# Designing a minibinder against YqhD

Our target is the alcohol dehydrogenase YqhD from the Chryseobacterium group, or possibly just one domain of it. The site is mostly helical, a spread of aromatic and aliphatic side chains with charged residues among them.

Here is the target: MADDFNYDAAGNFMWCCTMALNGLIQKGVITDWAVHAMGHELTAYFGIDHARTLAVIAPSHYRYNFETKKGKLAQYAERVWGIKDGTLEEKAEAGIKKMEEFFHSLDIKTKLSEYTEDYKGTAERVEKAFTDRKWSGLGEYKKLTPQDAYKIVEMSY

And here is our starting binder, 63 residues long: MTLKEFKVLMQLAAIDSDKIPPEVFRMAMKAVARFSEENDISPVNIEARYDPKENRVYARPLH

This is the structural model for those sequences.
Amino acid sequence: MADDFNYDAAGNFMWCCTMALNGLIQKGVITDWAVHAMGHELTAYFGIDHARTLAVIAPSHYRYNFETKKGKLAQYAERVWGIKDGTLEEKAEAGIKKMEEFFHSLDIKTKLSEYTEDYKGTAERVEKAFTDRKWSGLGEYKKLTPQDAYKIVEMSY
Amino acid sequence: MTLKEFKVLMQLAAIDSDKIPPEVFRMAMKAVARFSEENDISPVNIEARYDPKENRVYARPLH
């Protein structure tokens, strides 16, 4: 987190708060690409719109990858939701819960079963699809395997 | 892109992004969301700019 970059110097111009979403997504700034890949499969199978698929997959993805993501999740919890008390792990878990609650406040459901009665078997289909395409090493740390995708999707039922 | 879609994406970006100070990022997200709602324009067509002297974010239509 701590880096040598001088934000004041970079901000003397139009410090890079220009939100051209396409560029941010392409650089992996906005979302973990693994979440996007799993969400795309849900859209393909069920017609669920893109953002709702992200809301379904992301909480499970962060819980499954908790040990590698907890630093960022705790920072998110503190800086976005004002959660300053507790251990790193407690703040990180509270961050995931706050994210879910925020999605619910927008009428965005976070479980696949809330979108379709045909949710069972989806984890198997996503794992098979990733295996057939030889997709491995997805995500921020390039370690997500088709079996990991299976578990994350199953947790999102 | 709808405003709900933008709000979902921005929560995930707030977790995963390392390149923008979190407090500036939050101000930008709020400014874009408000501008989108008030002007009925998709967030992909909105530009946000941070002014460090005023510690404030301005939103405008992207050309």

Every structure and effect we will see comes from comparing computed models, and none is measured. Each candidate is built on the best design so far, which we call the parent.

## 1. A14D+K19S

We begin with binder Ala14, which rests against target Tyr76 from the first helix, and loop residue Lys19, which grazes target Lys27. The predicted affinity trails the parent's. No reliable pose emerges. A carboxylate may be unwelcome beside that aromatic ring, but we cannot separate the two changes.

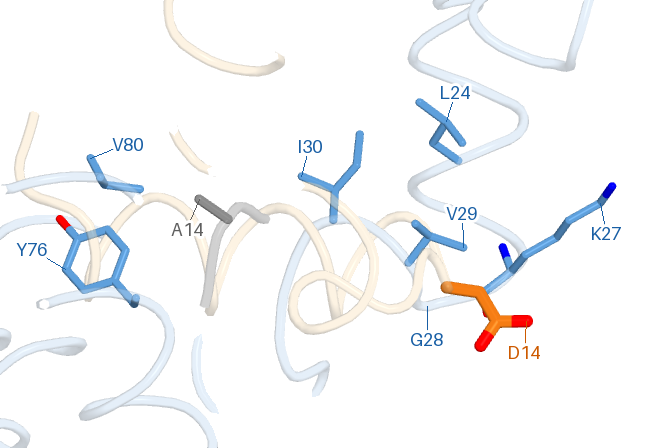
A14D on the parent's pose near target Ile30 and Tyr76, with the old side chain gray, the new one orange and target residues blue. Each close-up shows one of several predicted models, with close polar atoms joined by dashes; the description keeps to bonds found in a majority of the models.

## 2. F6M

Binder Phe6, also in the first helix, lies against target Leu21. With methionine, the modelled interface is likely worse, and its arrangement is uncertain. Perhaps a flexible chain covers the leucine less well than a rigid ring does.

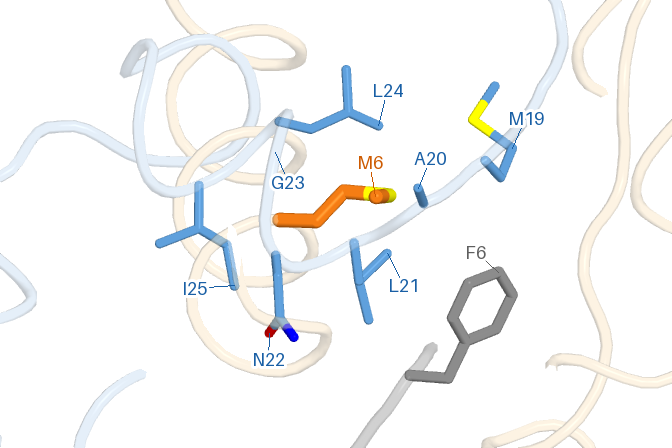
F6M laid onto the parent's pose, near target Leu21 and Ile25.

## 3. I15S

Further along that helix, binder Ile15 nestles among target Tyr62, Leu73 and Tyr76. The computed effect of serine is unfavorable. We have no trustworthy pose, but a small polar group would presumably leave this hydrophobic hollow unfilled.

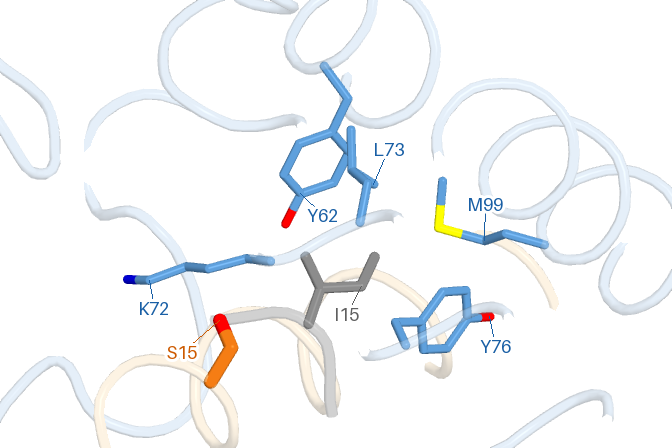
I15S laid onto the parent's pose, with target Tyr62, Leu73 and Tyr76.

## 4. D16F

Next door, binder Asp16 forms a salt bridge with target Lys69 and hydrogen bonds to Tyr62 and the backbone of Asp32, though it sits near the like-charged Glu140. In the prediction, D16F performs worse than the parent. Its placement is unresolved, but phenylalanine can supply neither the charge nor those side-chain hydrogen bonds, which probably matters.

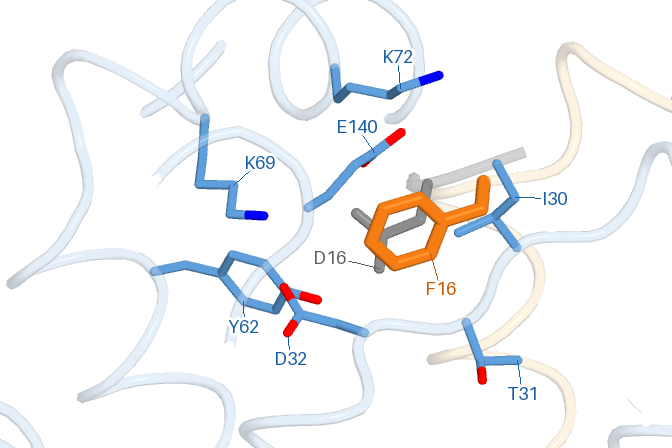
D16F with target Asp32, Tyr62, Lys69 and Glu140.

## 5. S17Y

Binder Ser17, in the following loop, only brushes target Val29. With tyrosine, the binder may well be less avid, the prediction suggests. No dependable pose results, and so faint an original contact does not explain the loss.

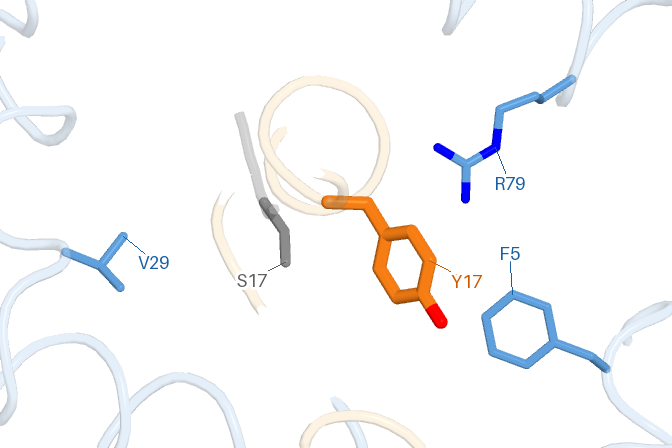
S17Y with target Phe5, Val29 and Arg79.

## 6. E47F+A48L

Now to the binder's first strand, where Glu47 leans on target Thr18 and Ala48 just reaches it. Following these changes, binding is predicted to be weaker. The complex is poorly defined, so crowding by either larger side chain is only a guess. The starting design remains our parent.

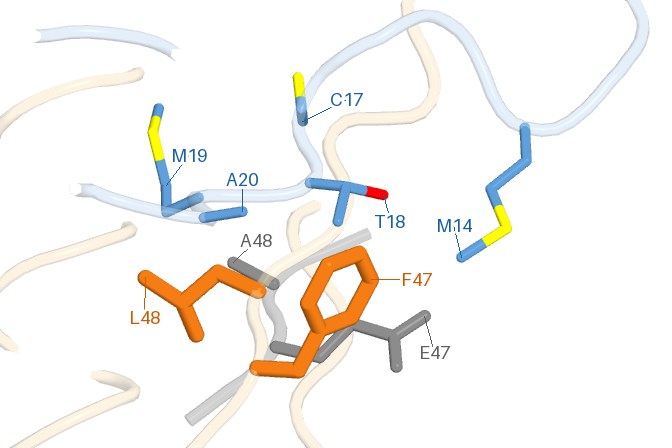
E47F+A48L laid onto the parent's pose, near target Met14, Cys17 and Thr18.

## 7. K7Q

Back in the first helix, binder Lys7 lies across target Phe102 and Leu106. The predicted affinity with glutamine far exceeds the parent's, and we carry K7Q forward.

Gln7 touches the same two residues, but the pose shifts. Binder Ser17 now meets target Ile30, and binder Pro22 and Glu23 pack against target Gln75 and Arg79 respectively, while binder Val8 leaves target Ala51. A plausible reading is that a neutral amide is easier than a charge to hold against this hydrophobic patch.

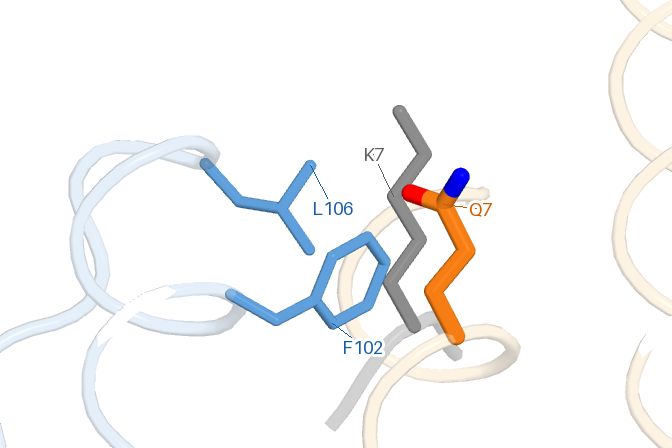
K7Q with target Phe102 and Leu106.

## 8. I15F+V44W

Binder Ile15 occupies the hollow formed by target Tyr62, Leu73 and Tyr76, while loop residue Val44 has no lasting target contact. The modelled interface is likely far worse than the parent's. There is no convincing pose. Phenylalanine may overfill the hollow, though the tryptophan could also be responsible.

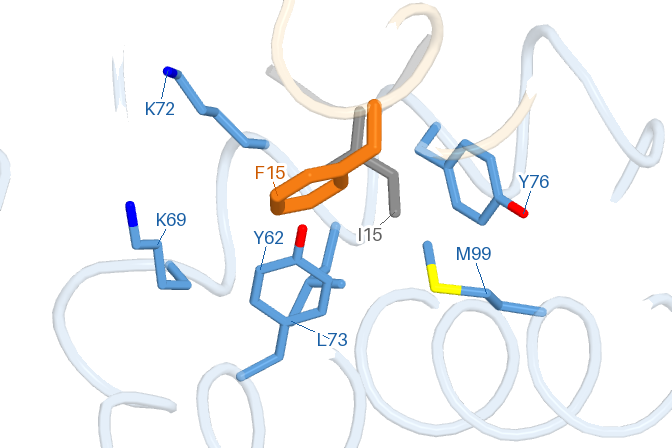
I15F with target Tyr62, Leu73, Tyr76 and Met99.

## 9. V44E

Here we change only binder Val44, which has no regular partner on the target. The computed effect is strongly unfavorable. Glu44 finds no partner either, but the pose moves: binder Lys4 gains target Ile108, and binder Phe25 loses target Ile30. Local contacts do not explain this one.

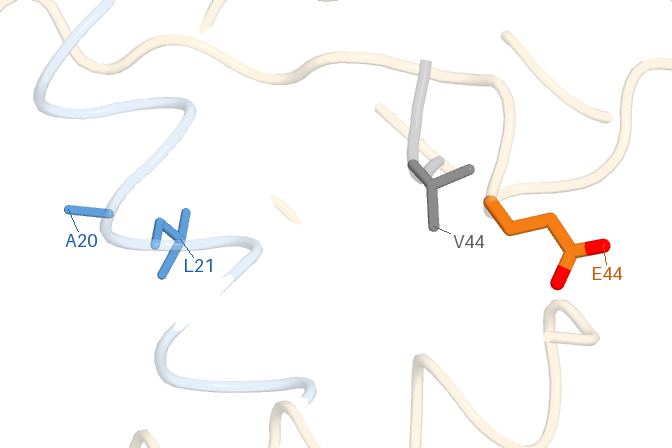
V44E near target Ala20 and Leu21.

## 10. S17L+E23Q

Binder Ser17 now rests on target Ile30, and Glu23, in the binder's second helix, packs and forms a salt bridge with target Arg79. This variant is predicted to perform far worse than the parent. It has no reliable pose. Removing the charge that pairs with Arg79 is one possible cause, but the leucine may contribute.

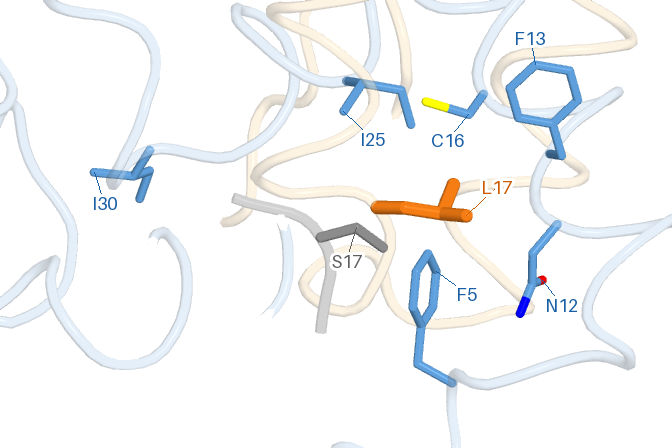
S17L with target Phe13, Ile25 and Ile30.

## 11. E23Y

This time binder Glu23, the partner of target Arg79, changes alone. By prediction, the binder may well hold the target far less avidly. Its position is uncertain. Tyrosine can stack on arginine, but that apparently does not replace the charge pair here.

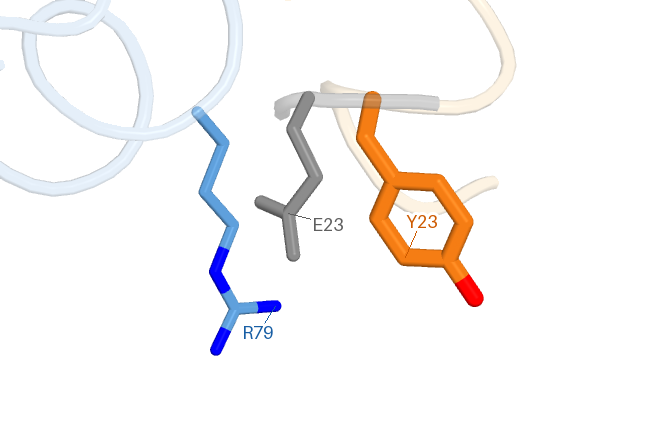
E23Y with target Arg79.

## 12. Q11L+S17N

Binder Gln11, in the first helix, hydrogen-bonds to target Tyr76 and packs against it, Phe102 and Phe103. Binder Ser17 sits on target Ile30. With both changed, predicted binding is stronger, and this becomes our parent.

Leu11 gives up the hydrogen bond, keeps all three aromatic neighbors and adds target Trp81 and Met99. Asn17 only skims Ile30. As the pose adjusts, binder Phe6 gains target Leu21 and binder Leu12 gains Met99. Binder Ala14 leaves Tyr76, and binder Asp16 loses hydrogen bonds with target Asp32 and Lys72. Leucine plausibly suits this oily pocket better than an amide, but neither change is tested alone, so the credit belongs to the pair.

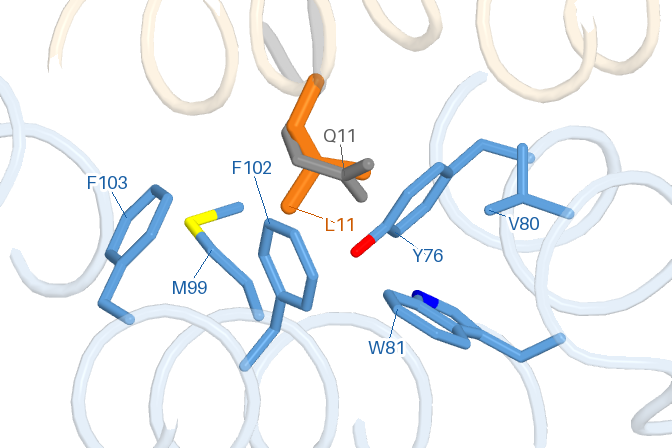
Q11L with target Tyr76, Trp81, Met99, Phe102 and Phe103.

## 13. I15V+D16E

Binder Ile15 touches target Tyr62, Leu73 and Tyr76. Binder Asp16 packs on target Thr31 and Tyr62, hydrogen-bonds to Tyr62 and pairs with Lys69. The predicted affinity falls far below the parent's.

The shorter Val15 no longer reaches Leu73. Glu16 adds a salt bridge to target Lys72 but stops packing on Tyr62, and binder Pro22 slips off target Gln75 and Tyr76. Either change could be disturbing the fit.

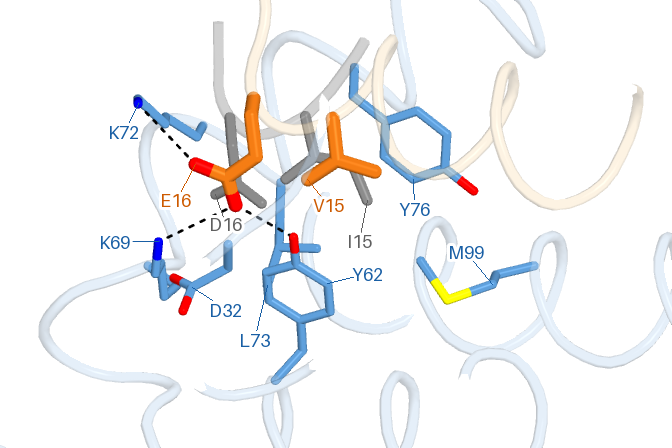
I15V+D16E with target Tyr62, Lys69, Lys72, Leu73 and Tyr76.

## 14. D16E+V44E

Binder Asp16 links target Tyr62 and Lys69, while binder Val44 now grazes target Leu21. The modelled interface is likely much poorer than the parent's.

In a shifted pose, Glu16 keeps those links and adds target Lys72, but lies near the acidic Glu140 as well as Asp32. Glu44 makes no stable contact. Repulsion might contribute, though the contacts offer no clear explanation.

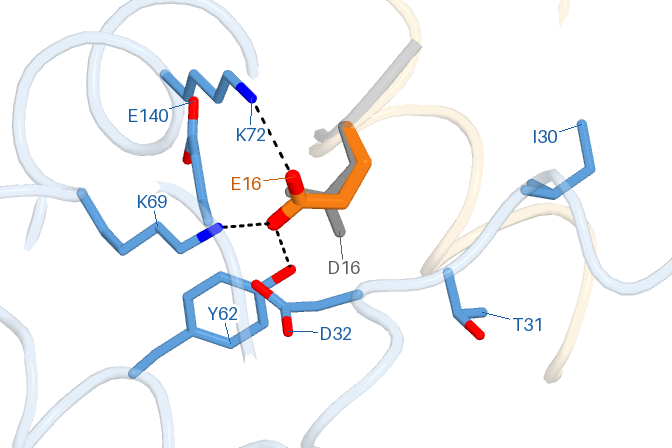
D16E with target Asp32, Tyr62, Lys69, Lys72 and Glu140.

## 15. D16E

Now we take D16E by itself, lengthening the binder's link to target Tyr62 and Lys69 by one methylene. Its computed effect is strongly unfavorable.

The hydrogen bond and salt bridge survive, and a backbone hydrogen bond to target Lys72 appears. However, Glu16 no longer packs on Tyr62, binder Leu12 loses target Met99, and binder Pro22 loses target Gln75 and Tyr76. The longer chain probably keeps its polar partners by nudging the binder out of its best seating.

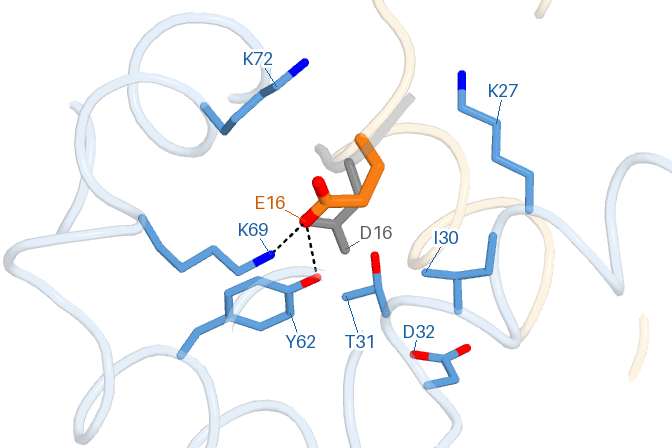
D16E with target Thr31, Tyr62, Lys69 and Lys72.

## 16. D16E+P52E

Binder Asp16, beside target Tyr62 and Lys69, changes together with Pro52, a loop residue without a consistent target contact. The variant is predicted to perform far worse than the parent.

Glu16 bridges both Lys69 and Lys72, and Glu52 finds no partner. The pose shifts, and binder Phe6, Leu9 and Leu12 lose target Leu21, Ile25 and Met99 respectively. D16E alone costs a great deal in the models, so we need not blame P52E.

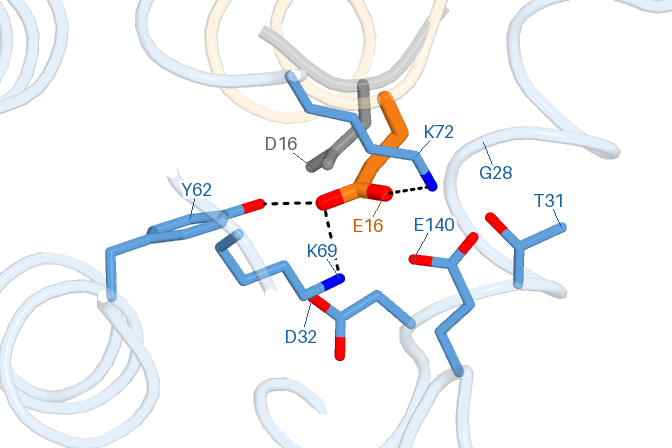
D16E with target Asp32, Tyr62, Lys69, Lys72 and Glu140.

## 17. V44E

We try V44E alone on the present parent, where binder Val44 lightly touches target Leu21. The binder may well be less avid, according to the prediction. That light touch disappears and the pose moves. Since glutamate also hurts when valine has no steady contact, the cause may be indirect, perhaps in the loop's shape or the binder's charge.

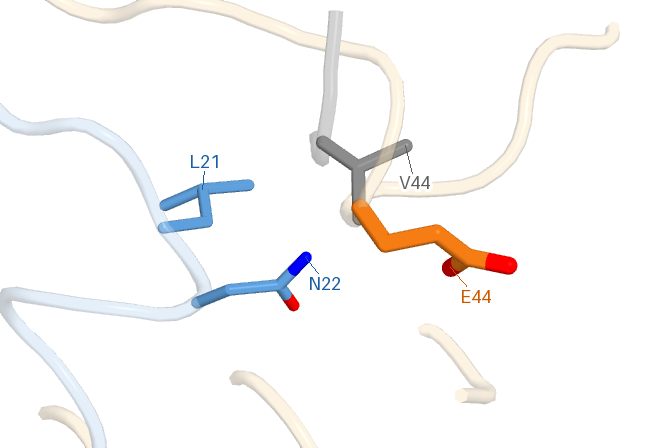
V44E near target Leu21 and Asn22.

## 18. E23W

Binder Glu23 lies along target Arg79 and pairs with its charge. Following the change to tryptophan, predicted binding is far weaker.

Trp23 hardly reaches the arginine. The binder resettles and gains contacts with target Phe103 and Val80, but its Leu9, Asp16 and Pro22 stop packing on target Ile25, Tyr62 and Gln75 respectively. As with tyrosine, the missing salt bridge is the likeliest cause.

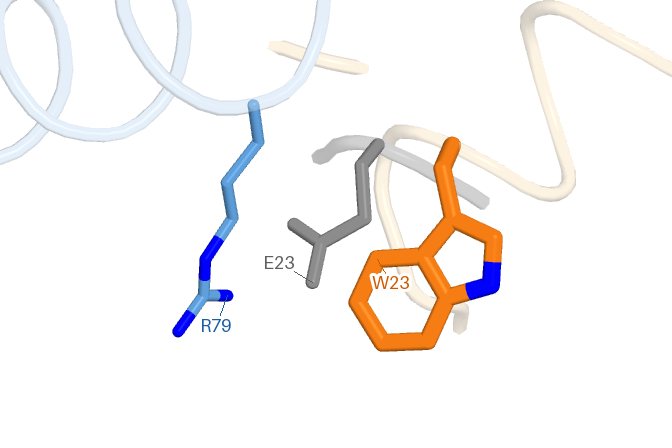
E23W with target Arg79.

## What this target wants

Our best design is candidate 12, carrying K7Q+Q11L+S17N: MTLKEFQVLMLLAAIDNDKIPPEVFRMAMKAVARFSEENDISPVNIEARYDPKENRVYARPLH

Its interface is modelled with confidence, and its predicted binding is far better than the starting design's.

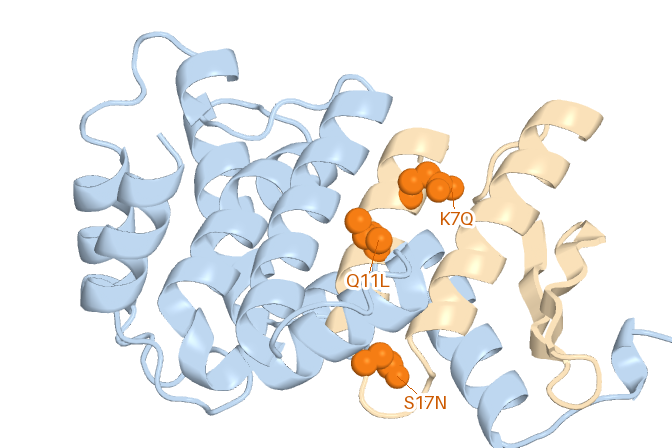
The final complex, with the target pale blue, the binder pale orange and the side chains that differ from the start as orange spheres.

The predictions favor a first helix with a closely fitted hydrophobic face. On the binder, that means Phe6 against target Leu21, neutral Gln7 over target Phe102 and Leu106, and Ile15 among target Tyr62, Leu73 and Tyr76. They also favor binder Leu11 in the pocket lined by target Tyr76, Trp81, Met99, Phe102 and Phe103, though we see it only alongside Asn17. Binder Ile20, Val24, Ala28, Ala48 and Tyr50 gather around target Phe13 in the final model, but their individual worth is untested.

Around that core, the models prefer two acids on the binder: a short Asp16 for target Tyr62 and Lys69, and Glu23 for target Arg79. They argue against lengthening Asp16, replacing either acid with an aromatic ring, shrinking Ile15 to serine, or placing tyrosine at 17 or glutamate at 44. On this surface, an extra salt bridge does not appear to make up for a disturbed fit.